# Fitting an antibody to a sponge kinesin light chain

How can one binding surface suit both oily and charged side chains? The target, a mostly helical stretch of kinesin light chain from Amphimedon queenslandica, presents leucines, methionines and tyrosines among acidic and basic residues. A binder has to cover the nonpolar patches while giving the nearby charges suitable partners.

Target sequence: YCCGAERNVVALRLLYRVMYLIMLTLGEDHPEMSNVDFNIGLLLSNAGHYEESQAYLESARRLQNK

Starting antibody Fv: VH: EVQLVESGGDLVKPGGSLKLSCAASGFTFSRYVMSWVRQTPDKRLEWVATINRSGSSTYYPDTVKGRFTISRDNAKNTLYLQMSSLKSEDTAMYYCTRDLLGNDYVPMPMRYWGQGTSVTVSS VL: NIMMTQSPSSLAVSAGEKVTMNCKSSQSLYNDILEEYALAWYQQKPGQSPKLLIYWASKRESGVPDRFTGSGSGTDFTLTISSVQTEDLAVYYCHQYVSYDSQTFGGGTKLEIK

Modelled complex:
């Protein structure tokens, strides 16, 4: 339970670094950003931040439909 | 093409209120952190307010905290700045800005700036 | 609150000359998530809005000529223009964005072309 919370923080930090690297290499609107937003949404749901999680999941859906 | 168009600037007396708007187009508005930055007559730039992607978190410097409120309507692609208890020090050109990359947890610089809307607070 | 000091406040050079301007912060601008320094440079030409030139200390924004170079680390940062062009007439601002609660611009460096 404590390990899960620490892994969520580590995972979020990694996802924000990946988001930056995708922007640098592929562009801010590249479809790969969808995977980043989706995983942020999952981590936020696991942390109980359901409204923000839904916003990220909807963003991921919009990027896929591009 | 990314466009940010500010409006609502006016001449206002001290103690007055004013609401600025910024119409956004050319990008997915709800994916980006937005800010207001002002430029005073002496050409200094001052950060005024920042709002995260969903609007759930807002940030202000002490100089405007409690007097200014940043908000957004993601359905209308519009950013707002509600200003109250205006002082002469608030006289400036107010710029709407979009960040580099819509990152709620790592701050980013301002990639796009509007043309600004002018606010003058004078007796 | 992080203070940002730019120097010089103004300078005048001839076209083709190399220009260096400095920005110093009162605290380290290091971001451990990105392993970068949270420092940007903006150019504001007369009558225009600021334009992003350099972000994270050394990354050049798209469309910015390669004569513009950002460098530095910790608290000391430099913008260099290797061969100044007449269209580079502007005020240049540095900006720290270490946290969402605190963002600070430097006072600016005005560049004039003789």
């Amino acid at each position: 339970y404590c390990c899960g919370a620490e892994r969520n923080v580590v995972a979020l930090r990694l996802l924000y670094r990946v988001m930056y690297l995708i922007m640098l290499t592929l562009g801010e609107d590249h479809p790969e950003m969808s995977n980043v937003d989706f995983n942020i949404g999952l981590l936020l749901s696991n942390a109980g931040h359901y409204e923000e999680s839904q916003a990220y999941l909807e963003s991921a859906r919009r990027l896929q439909n591009k | 093409e990314v466009q940010l168009v500010e409006s609502g600037g006016d001449l206002v007396k001290p103690g007055g209120s004013l609401k600025l708007s910024c119409a956004a187009s050319g990008f997915t508005f709800s994916r980006y952190v937005m800010s207001w930055v002002r430029q005073t007559p002496d050409k200094r730039l001052e950060w005024v307010a920042t709002i995260n992607r969903s609007g759930s978190s807002t940030y202000y410097p002490d100089t405007v905290k409690g007097r200014f409120t940043i908000s957004r309507d993601n359905a209308k692609n519009t950013l707002y700045l509600q200003m109250s208890s205006l002082k002469s020090e608030d006289t400036a050109m107010y710029y709407c800005t979009r960040d580099l990359l819509g990152n709620d947890y790592v701050p980013m610089p301002m990639r796009y700036w509007g043309q600004g809307t002018s606010v003058t607070v004078s007796s | 609150n992080i203070m940002m000091t730019q120097s010089p406040s103004s300078l005048a050079v001839s076209a083709g000359e190399k220009v260096t301007m400095n920005c110093k912060s009162s605290q380290s601008l290091y971001n451990d998530i990105l392993e970068e320094y949270a420092l940007a440079w903006y150019q504001q030409k007369p009558g225009q809005s600021p334009k992003l030139l350099i972000y994270w200390a050394s990354k050049r924004e798209s469309g910015v000529p390669d004569r513009f170079t950002g460098s530095g680390s910790g608290t000391d940062f430099t913008l260099t223009i290797s061969s100044v062009q007449t269209e580079d007439l502007a005020v240049y601002y540095c900006h720290q964005y270490v946290s969402y609660d605190s963002q600070t611009f430097g006072g600016g460096t005005k560049l004039e072309i003789k």

H: and L: mark the antibody's heavy and light chains, each numbered sequentially, and unprefixed residues belong to the target. All structures and binding changes come from a model's predictions, with nothing measured. Each variant is built on, and compared with, the parent sequence, meaning the best design so far.

## 1. What does H:L101I + H:R111K do in CDR-H3?

Predicted affinity decreases sharply. In the parent, H:L101 rests against M19, Y20 and M23, and H:R111 forms a salt bridge with E28. The model cannot place the variant reliably. Both replacements keep their chemical class, so shape or reach may matter, but their effects cannot be separated.

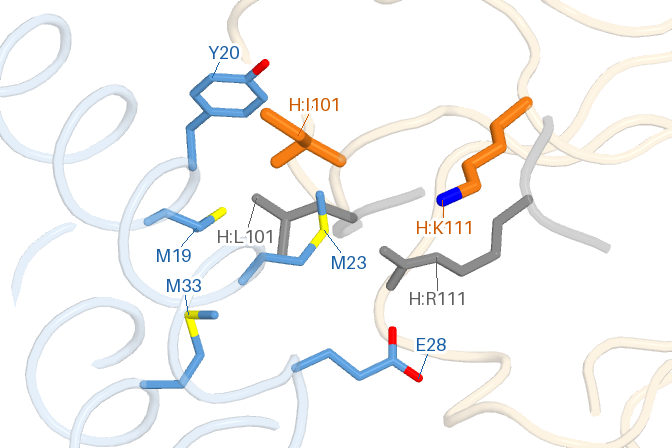
H:L101I + H:R111K near M19, Y20, M23 and E28, with old side chains gray, new ones orange and target residues blue. Dashes in these pictures mark polar contacts in a single prediction; some don't hold up in repeat predictions, and the text doesn't count them.

## 2. How does H:S54F fare in CDR-H2?

It is expected to hurt. The serine hydroxyl makes a hydrogen bond to E52, which phenylalanine's side chain cannot do. With no dependable structure for the variant, the lost bond and the added bulk are both plausible causes.

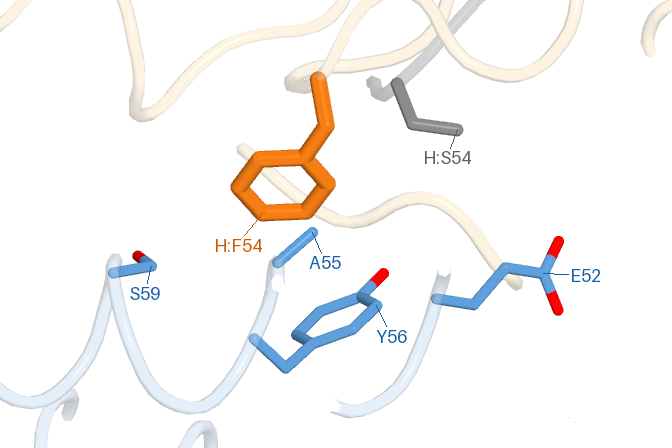
H:S54F with E52, A55, Y56 and S59.

## 3. What about its neighbour, with H:R53P?

Predicted affinity is lower. H:R53 forms a salt bridge with D37, lies against Y56 and hydrogen-bonds to S59. Proline lacks the charge and reach for this job and also constrains the backbone, which may be why no clear binding arrangement emerges.

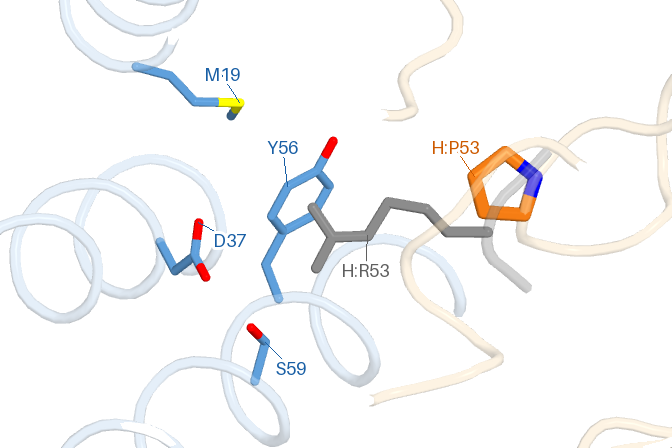
H:R53P with D37, Y56 and S59.

## 4. What happens with H:L100K in CDR-H3?

Predicted affinity increases. Leucine only packs against M23, whereas lysine keeps that contact and adds a salt bridge to E28. Its hydrocarbon stem and charged tip seem well suited to a spot where methionine meets an acidic loop.

Nearby contacts rearrange: H:R111 gives up E28, H:R31 trades D29 and L63 for D37, and H:Y32 bonds to D29. This variant becomes the parent sequence.

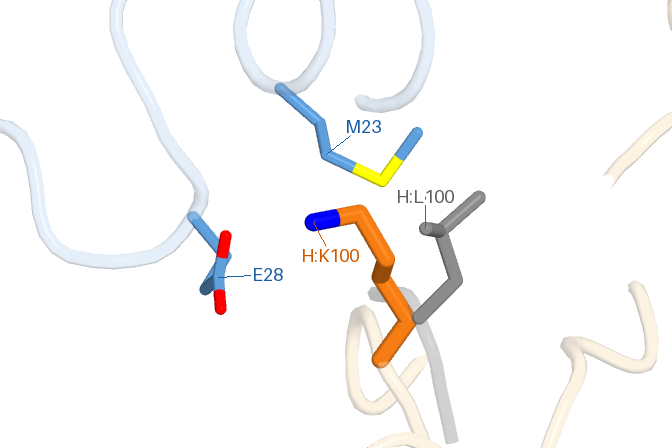
H:L100K with M23 and E28.

## 5. Where does H:L101F + H:G102E lead?

By the model, this variant is much less likely to bind, and its placement is uncertain. In the parent's CDR-H3, H:L101 sits against M19 and M23, while H:G102 just grazes M19 and Y56. Both replacements add bulk, and glutamate brings charge to a largely nonpolar spot. Either could disrupt the fit.

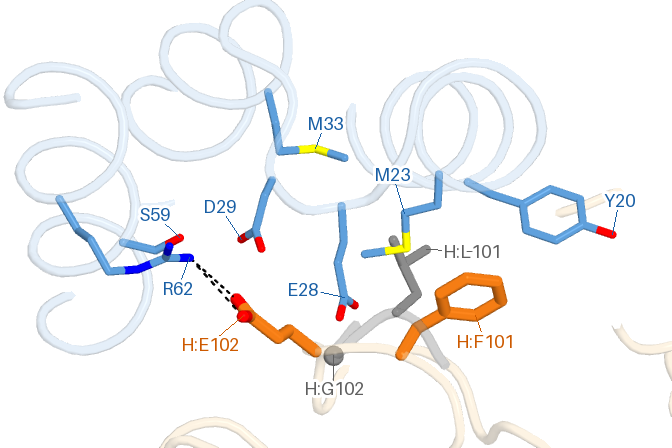
H:L101F + H:G102E with Y20, M23, E28, D29 and M33.

## 6. What comes of H:R98Y + L:E35Y?

Predicted affinity is far lower. H:R98 in CDR-H3 pairs with E28, and L:E35 in CDR-L1 pairs with R17. Neutral tyrosines can preserve neither salt bridge, a likely reason for the loss. The model offers no trustworthy complex, and the cost of each replacement is unknown.

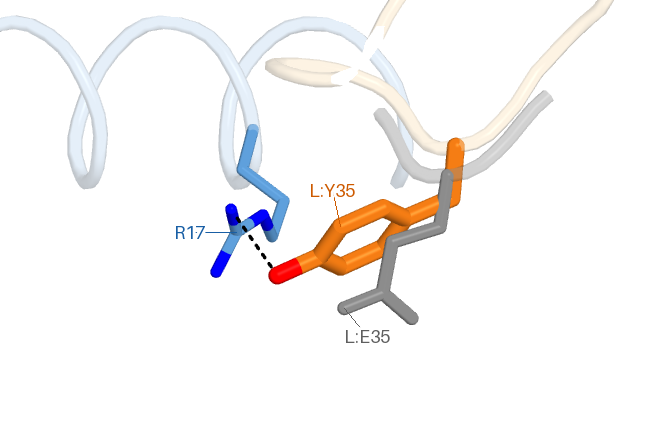
L:E35Y with R17.

## 7. What is the effect of H:D104T + L:L34V?

Predicted affinity increases greatly. In CDR-H3, H:D104 contacts Y56 but holds its negative charge close to E52. Threonine removes that repulsion, packs against L44 and hydrogen-bonds to Y56 through the backbone. In CDR-L1, the shorter valine lies against Y16, where leucine touched Y20.

Elsewhere, H:R31 regains D29 and L63, and H:Y32 bonds to E28. The gain comes even though H:K100 loses its salt bridge, H:L101 leaves M23 and H:S56 loses its bond to E52. Relief of charge repulsion is an attractive explanation, but neither replacement is tested alone. Both join H:L100K in the parent sequence.

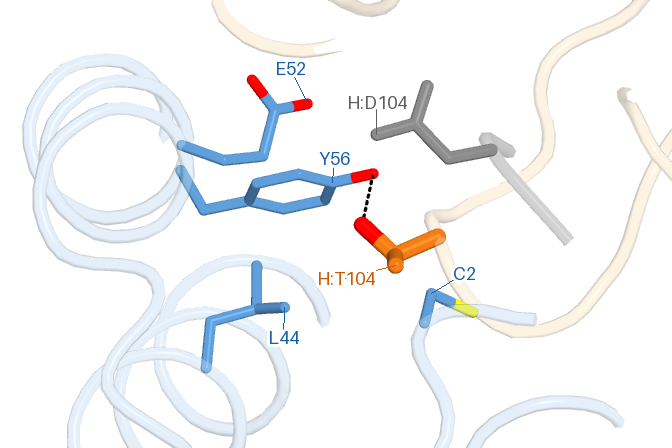
H:D104T with L44, E52 and Y56.

## 8. How does CDR-H3 respond to H:T104G + H:Y105F?

The pair is expected to hurt badly. Glycine loses threonine's packing on L44 and only brushes Y56. H:Y105 lies against L12, I40 and L44, whereas phenylalanine keeps L12 and I40 but swaps L44 for L15 and Y16. Neither position now covers L44, and H:Y32 lets go of E28. New bonds from H:T28 to D29 and H:S56 to E52 apparently cannot compensate.

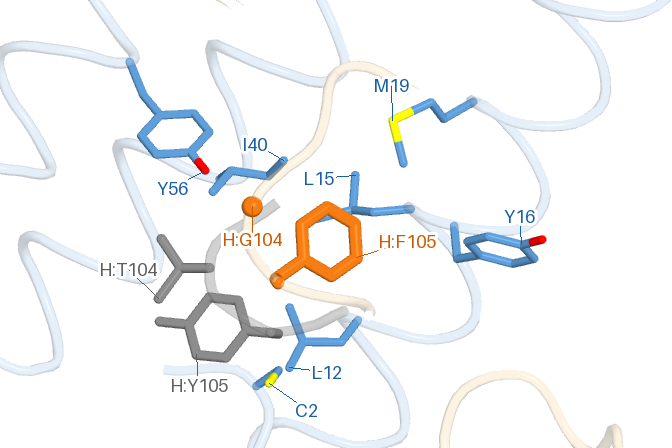
H:T104G + H:Y105F with L12, L15, Y16, I40 and Y56.

## 9. What follows from H:S30A + H:T104M?

Predicted affinity decreases. Position H:30 in CDR-H1 is marginal either way, skimming R62 as serine and A55 as alanine. Methionine loses threonine's contacts with L44 and Y56 and hardly reaches Y16, while H:Y105 leaves L12. These changes point toward H:104, where extra hydrophobic length seems a poor substitute for compact shape, though alanine may contribute.

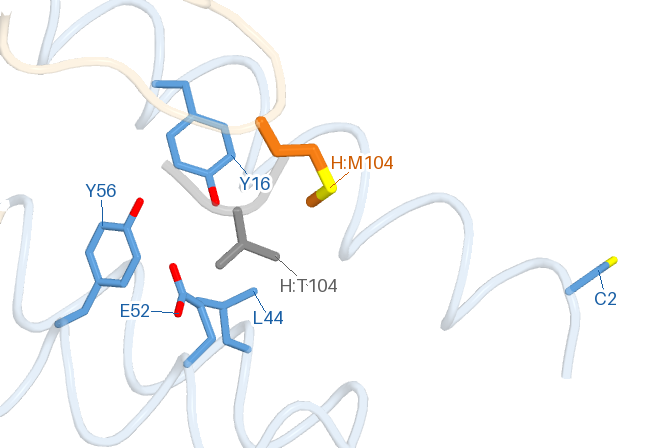
H:T104M with Y16, L44, E52 and Y56.

## 10. What does H:R31W do in CDR-H1?

Predicted affinity falls steeply, and the model finds no convincing fit. H:R31 forms salt bridges with D29 and D37, hydrogen-bonds to S59 and the E28 backbone, and packs against S59 and L63. Tryptophan offers ample surface, but a rigid, neutral ring probably cannot serve this acidic cluster.

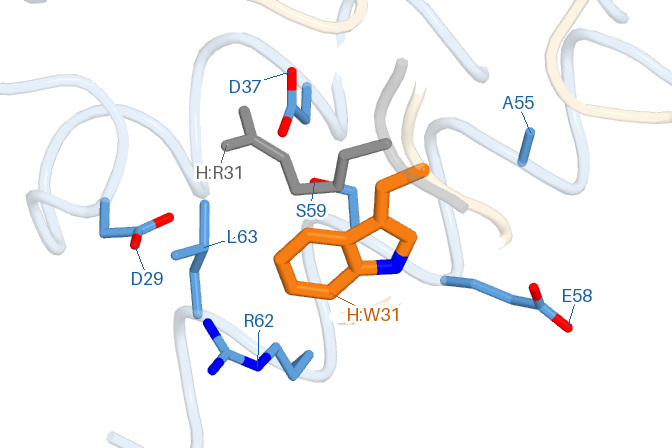
H:R31W with D29, D37, S59 and L63.

## 11. And H:S54N in CDR-H2?

Predicted affinity is much lower. H:S54 now nestles against E51 and E52, bonding to E52 through both side chain and backbone. Asparagine can also make hydrogen bonds, yet the variant has no reliable placement. Taken with the phenylalanine result, this suggests that small size matters here and polarity alone is insufficient.

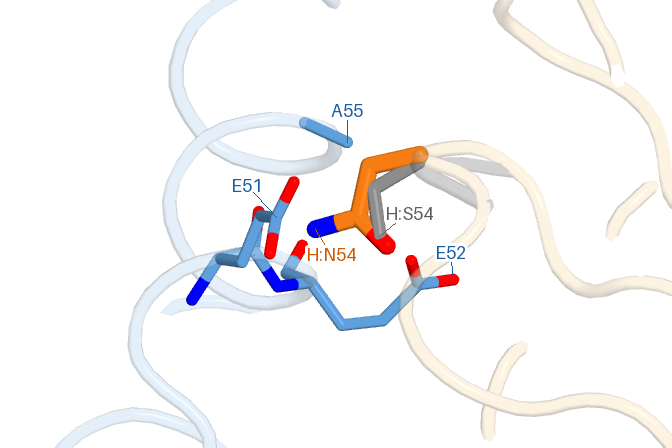
H:S54N laid onto the earlier design's pose, with E51, E52 and A55.

## 12. How does H:S30E + L:I33D turn out?

This variant is far less likely to bind, by the model. Glutamate turns a faint touch on R62 into a salt bridge. In CDR-L1, aspartate pairs with R13, giving up isoleucine's packing on L12. H:L101 regains M23 but loses its backbone bond to E28.

The new contacts look favorable and do not readily explain so large a drop. Exposed salt bridges may simply repay too little for the lost packing and the water stripped from their charges.

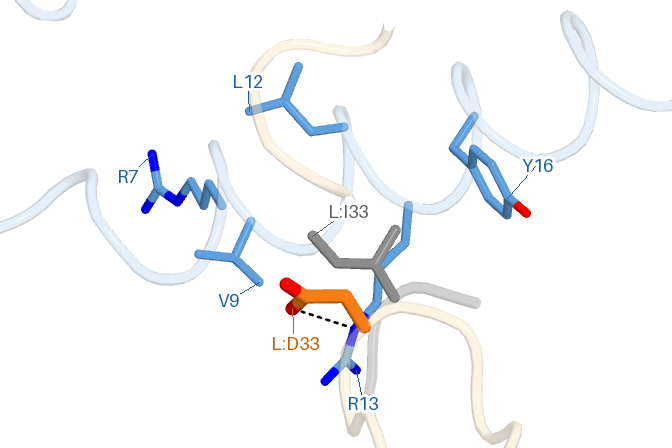
L:I33D with V9, L12, R13 and Y16.

## 13. What changes with H:N52D + H:Y105F?

Predicted affinity goes down. In CDR-H2, H:N52 hydrogen-bonds to E52, whereas aspartate, though almost the same shape, puts a like charge beside it. H:S54 and H:S56 also lose packing on E52 and E51, respectively. Meanwhile, the H:105 ring leaves L12, I40 and L44 for R13 and Y16. Repulsion, the displaced ring or both could be responsible.

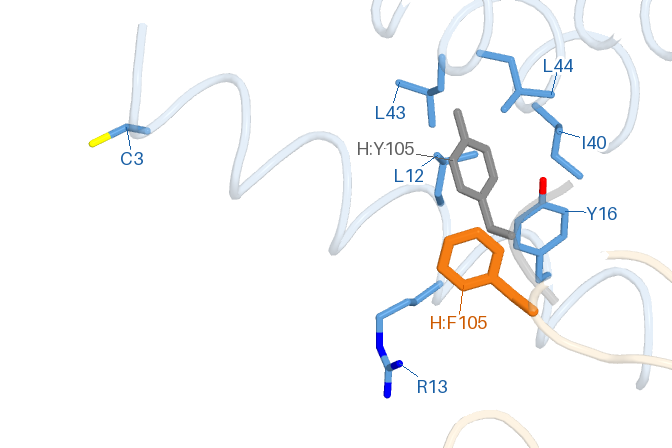
H:Y105F with L12, R13, Y16, I40 and L44.

## 14. What does H:R53P do in the current parent?

Here it is expected to hurt severely. Arginine pairs with D37, packs on and bonds to Y56, and makes a backbone bond to E52. Proline holds no lasting contact, and the antibody shifts on the target. H:R31 loses E28, D29 and L63 and moves against Y56, suggesting that H:R53 helps position the neighbouring loop too.

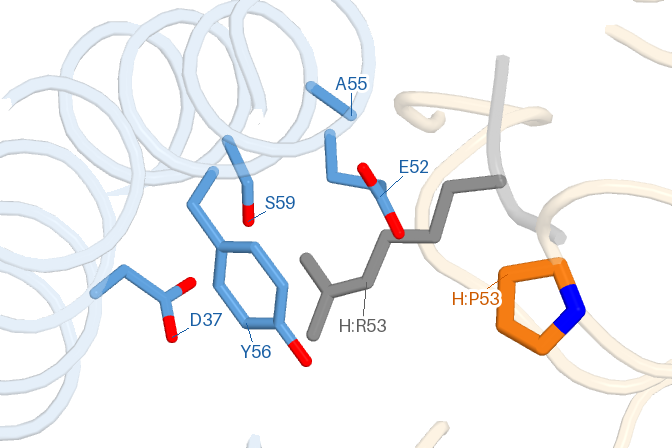
H:R53P with D37, E52, Y56 and S59.

## 15. How does H:R98I fare at the base of CDR-H3?

Predicted affinity is lower. The salt bridge to E28 disappears, and isoleucine finds no stable partner. H:R111 picks up E28, but H:Y32 no longer packs against it, so the substitute bridge seems an incomplete repair. This single replacement supports a role for H:R98 that the earlier tyrosine pair could only suggest.

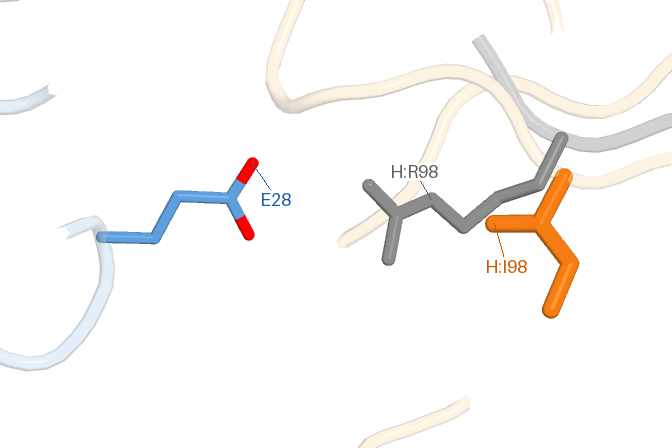
H:R98I with E28.

## 16. What about L:I33L + L:Y100S in the light chain?

Predicted affinity decreases markedly. Leucine at L:33 exchanges the L12 contact for packing on R13 and a backbone bond to R17. Position L:100 in CDR-L3 has no steady hold on the target as either tyrosine or serine. Leaving L12 may be costly, or the tyrosine may support the antibody's own loops, but the contacts do not settle the cause.

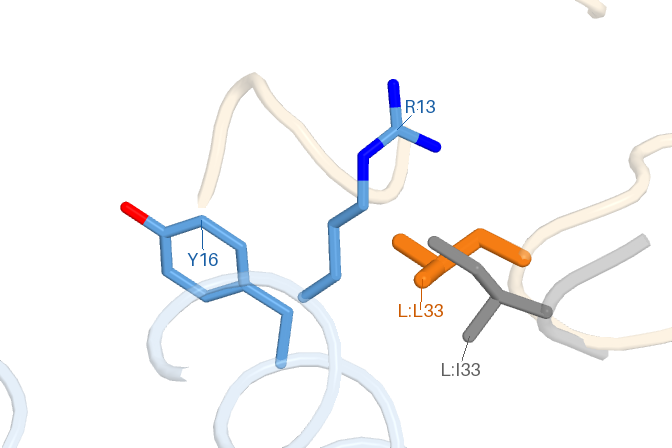
L:I33L with R13 and Y16, the old binder laid onto the new pose.

## 17. What is the outcome of H:R53H?

By the model, binding is much less likely, and no well-defined complex forms. Histidine is shorter than arginine and mostly uncharged at neutral pH, so it probably cannot pair with D37 while lying along Y56. As with proline, the result suggests a need for both length and positive charge in this part of CDR-H2.

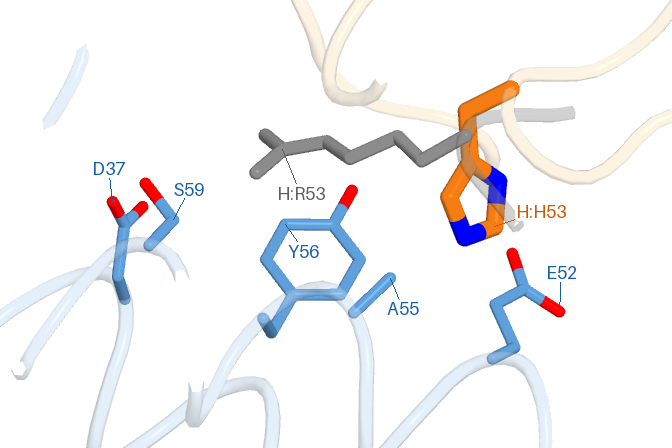
H:R53H with D37, E52, Y56 and S59.

## 18. What does H:Y105F + L:N31D bring?

Predicted affinity is far lower, with the binding arrangement left unresolved. In the parent, H:Y105 covers L12, I40 and L44, while L:N31 in CDR-L1 has no persistent target contact. The variant removes a hydroxyl and adds charge to an already acidic loop. Every variant containing H:Y105F fares worse, but each carries another replacement, so the hydroxyl's importance remains unproven.

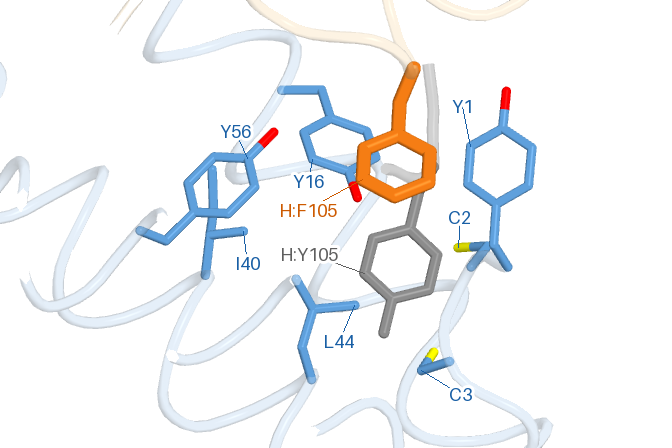
H:Y105F with Y16, I40, L44 and Y56.

## What does this target want from a binder?

The best design is variant 7, carrying H:L100K + H:D104T + L:L34V. Its predicted affinity is far higher than the starting antibody's, and its interface is modelled with confidence.

Final sequences: VH: EVQLVESGGDLVKPGGSLKLSCAASGFTFSRYVMSWVRQTPDKRLEWVATINRSGSSTYYPDTVKGRFTISRDNAKNTLYLQMSSLKSEDTAMYYCTRDKLGNTYVPMPMRYWGQGTSVTVSS VL: NIMMTQSPSSLAVSAGEKVTMNCKSSQSLYNDIVEEYALAWYQQKPGQSPKLLIYWASKRESGVPDRFTGSGSGTDFTLTISSVQTEDLAVYYCHQYVSYDSQTFGGGTKLEIK

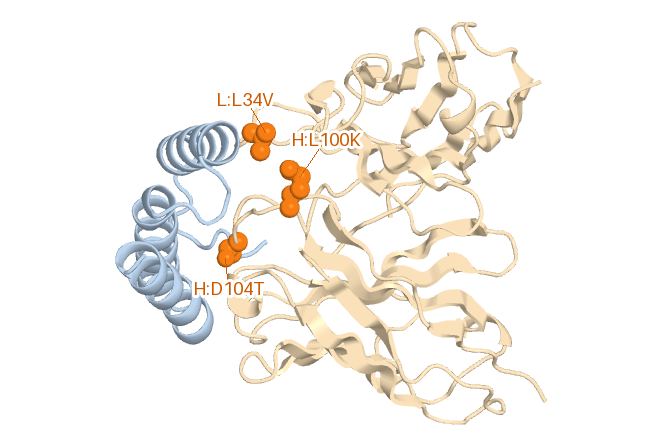
The final complex, with the target pale blue, the binder pale orange and side chains that differ from the start as orange spheres.

Facing E28, D29 and D37, the predictions favor long, positive side chains. Arginines at H:31, H:53 and H:98 have the clearest support, since each suffers when replaced alone. Lysine is preferred to leucine at H:100 beside M23, although its salt bridge does not persist. On the basic side of the site, L:E35 pairs with R13 and R17.

Around E51 and E52, the predictions favor small, neutral, polar residues: H:N52, H:S54 and H:T104. The nonpolar surface is covered by H:L101 on M19 and M33, H:T104 on L44, H:Y105 on L12, I40 and L44, L:I33 on L12 and L:V34 on Y16. Apart from H:S54, these preferences rest on paired replacements and are less certain.

The predictions argue against negative charge near E52, extra bulk at H:54, removing the central arginines and trading nonpolar packing for peripheral salt bridges. They also advise caution with conservative replacements, because a similar side chain can end up against a different part of this target.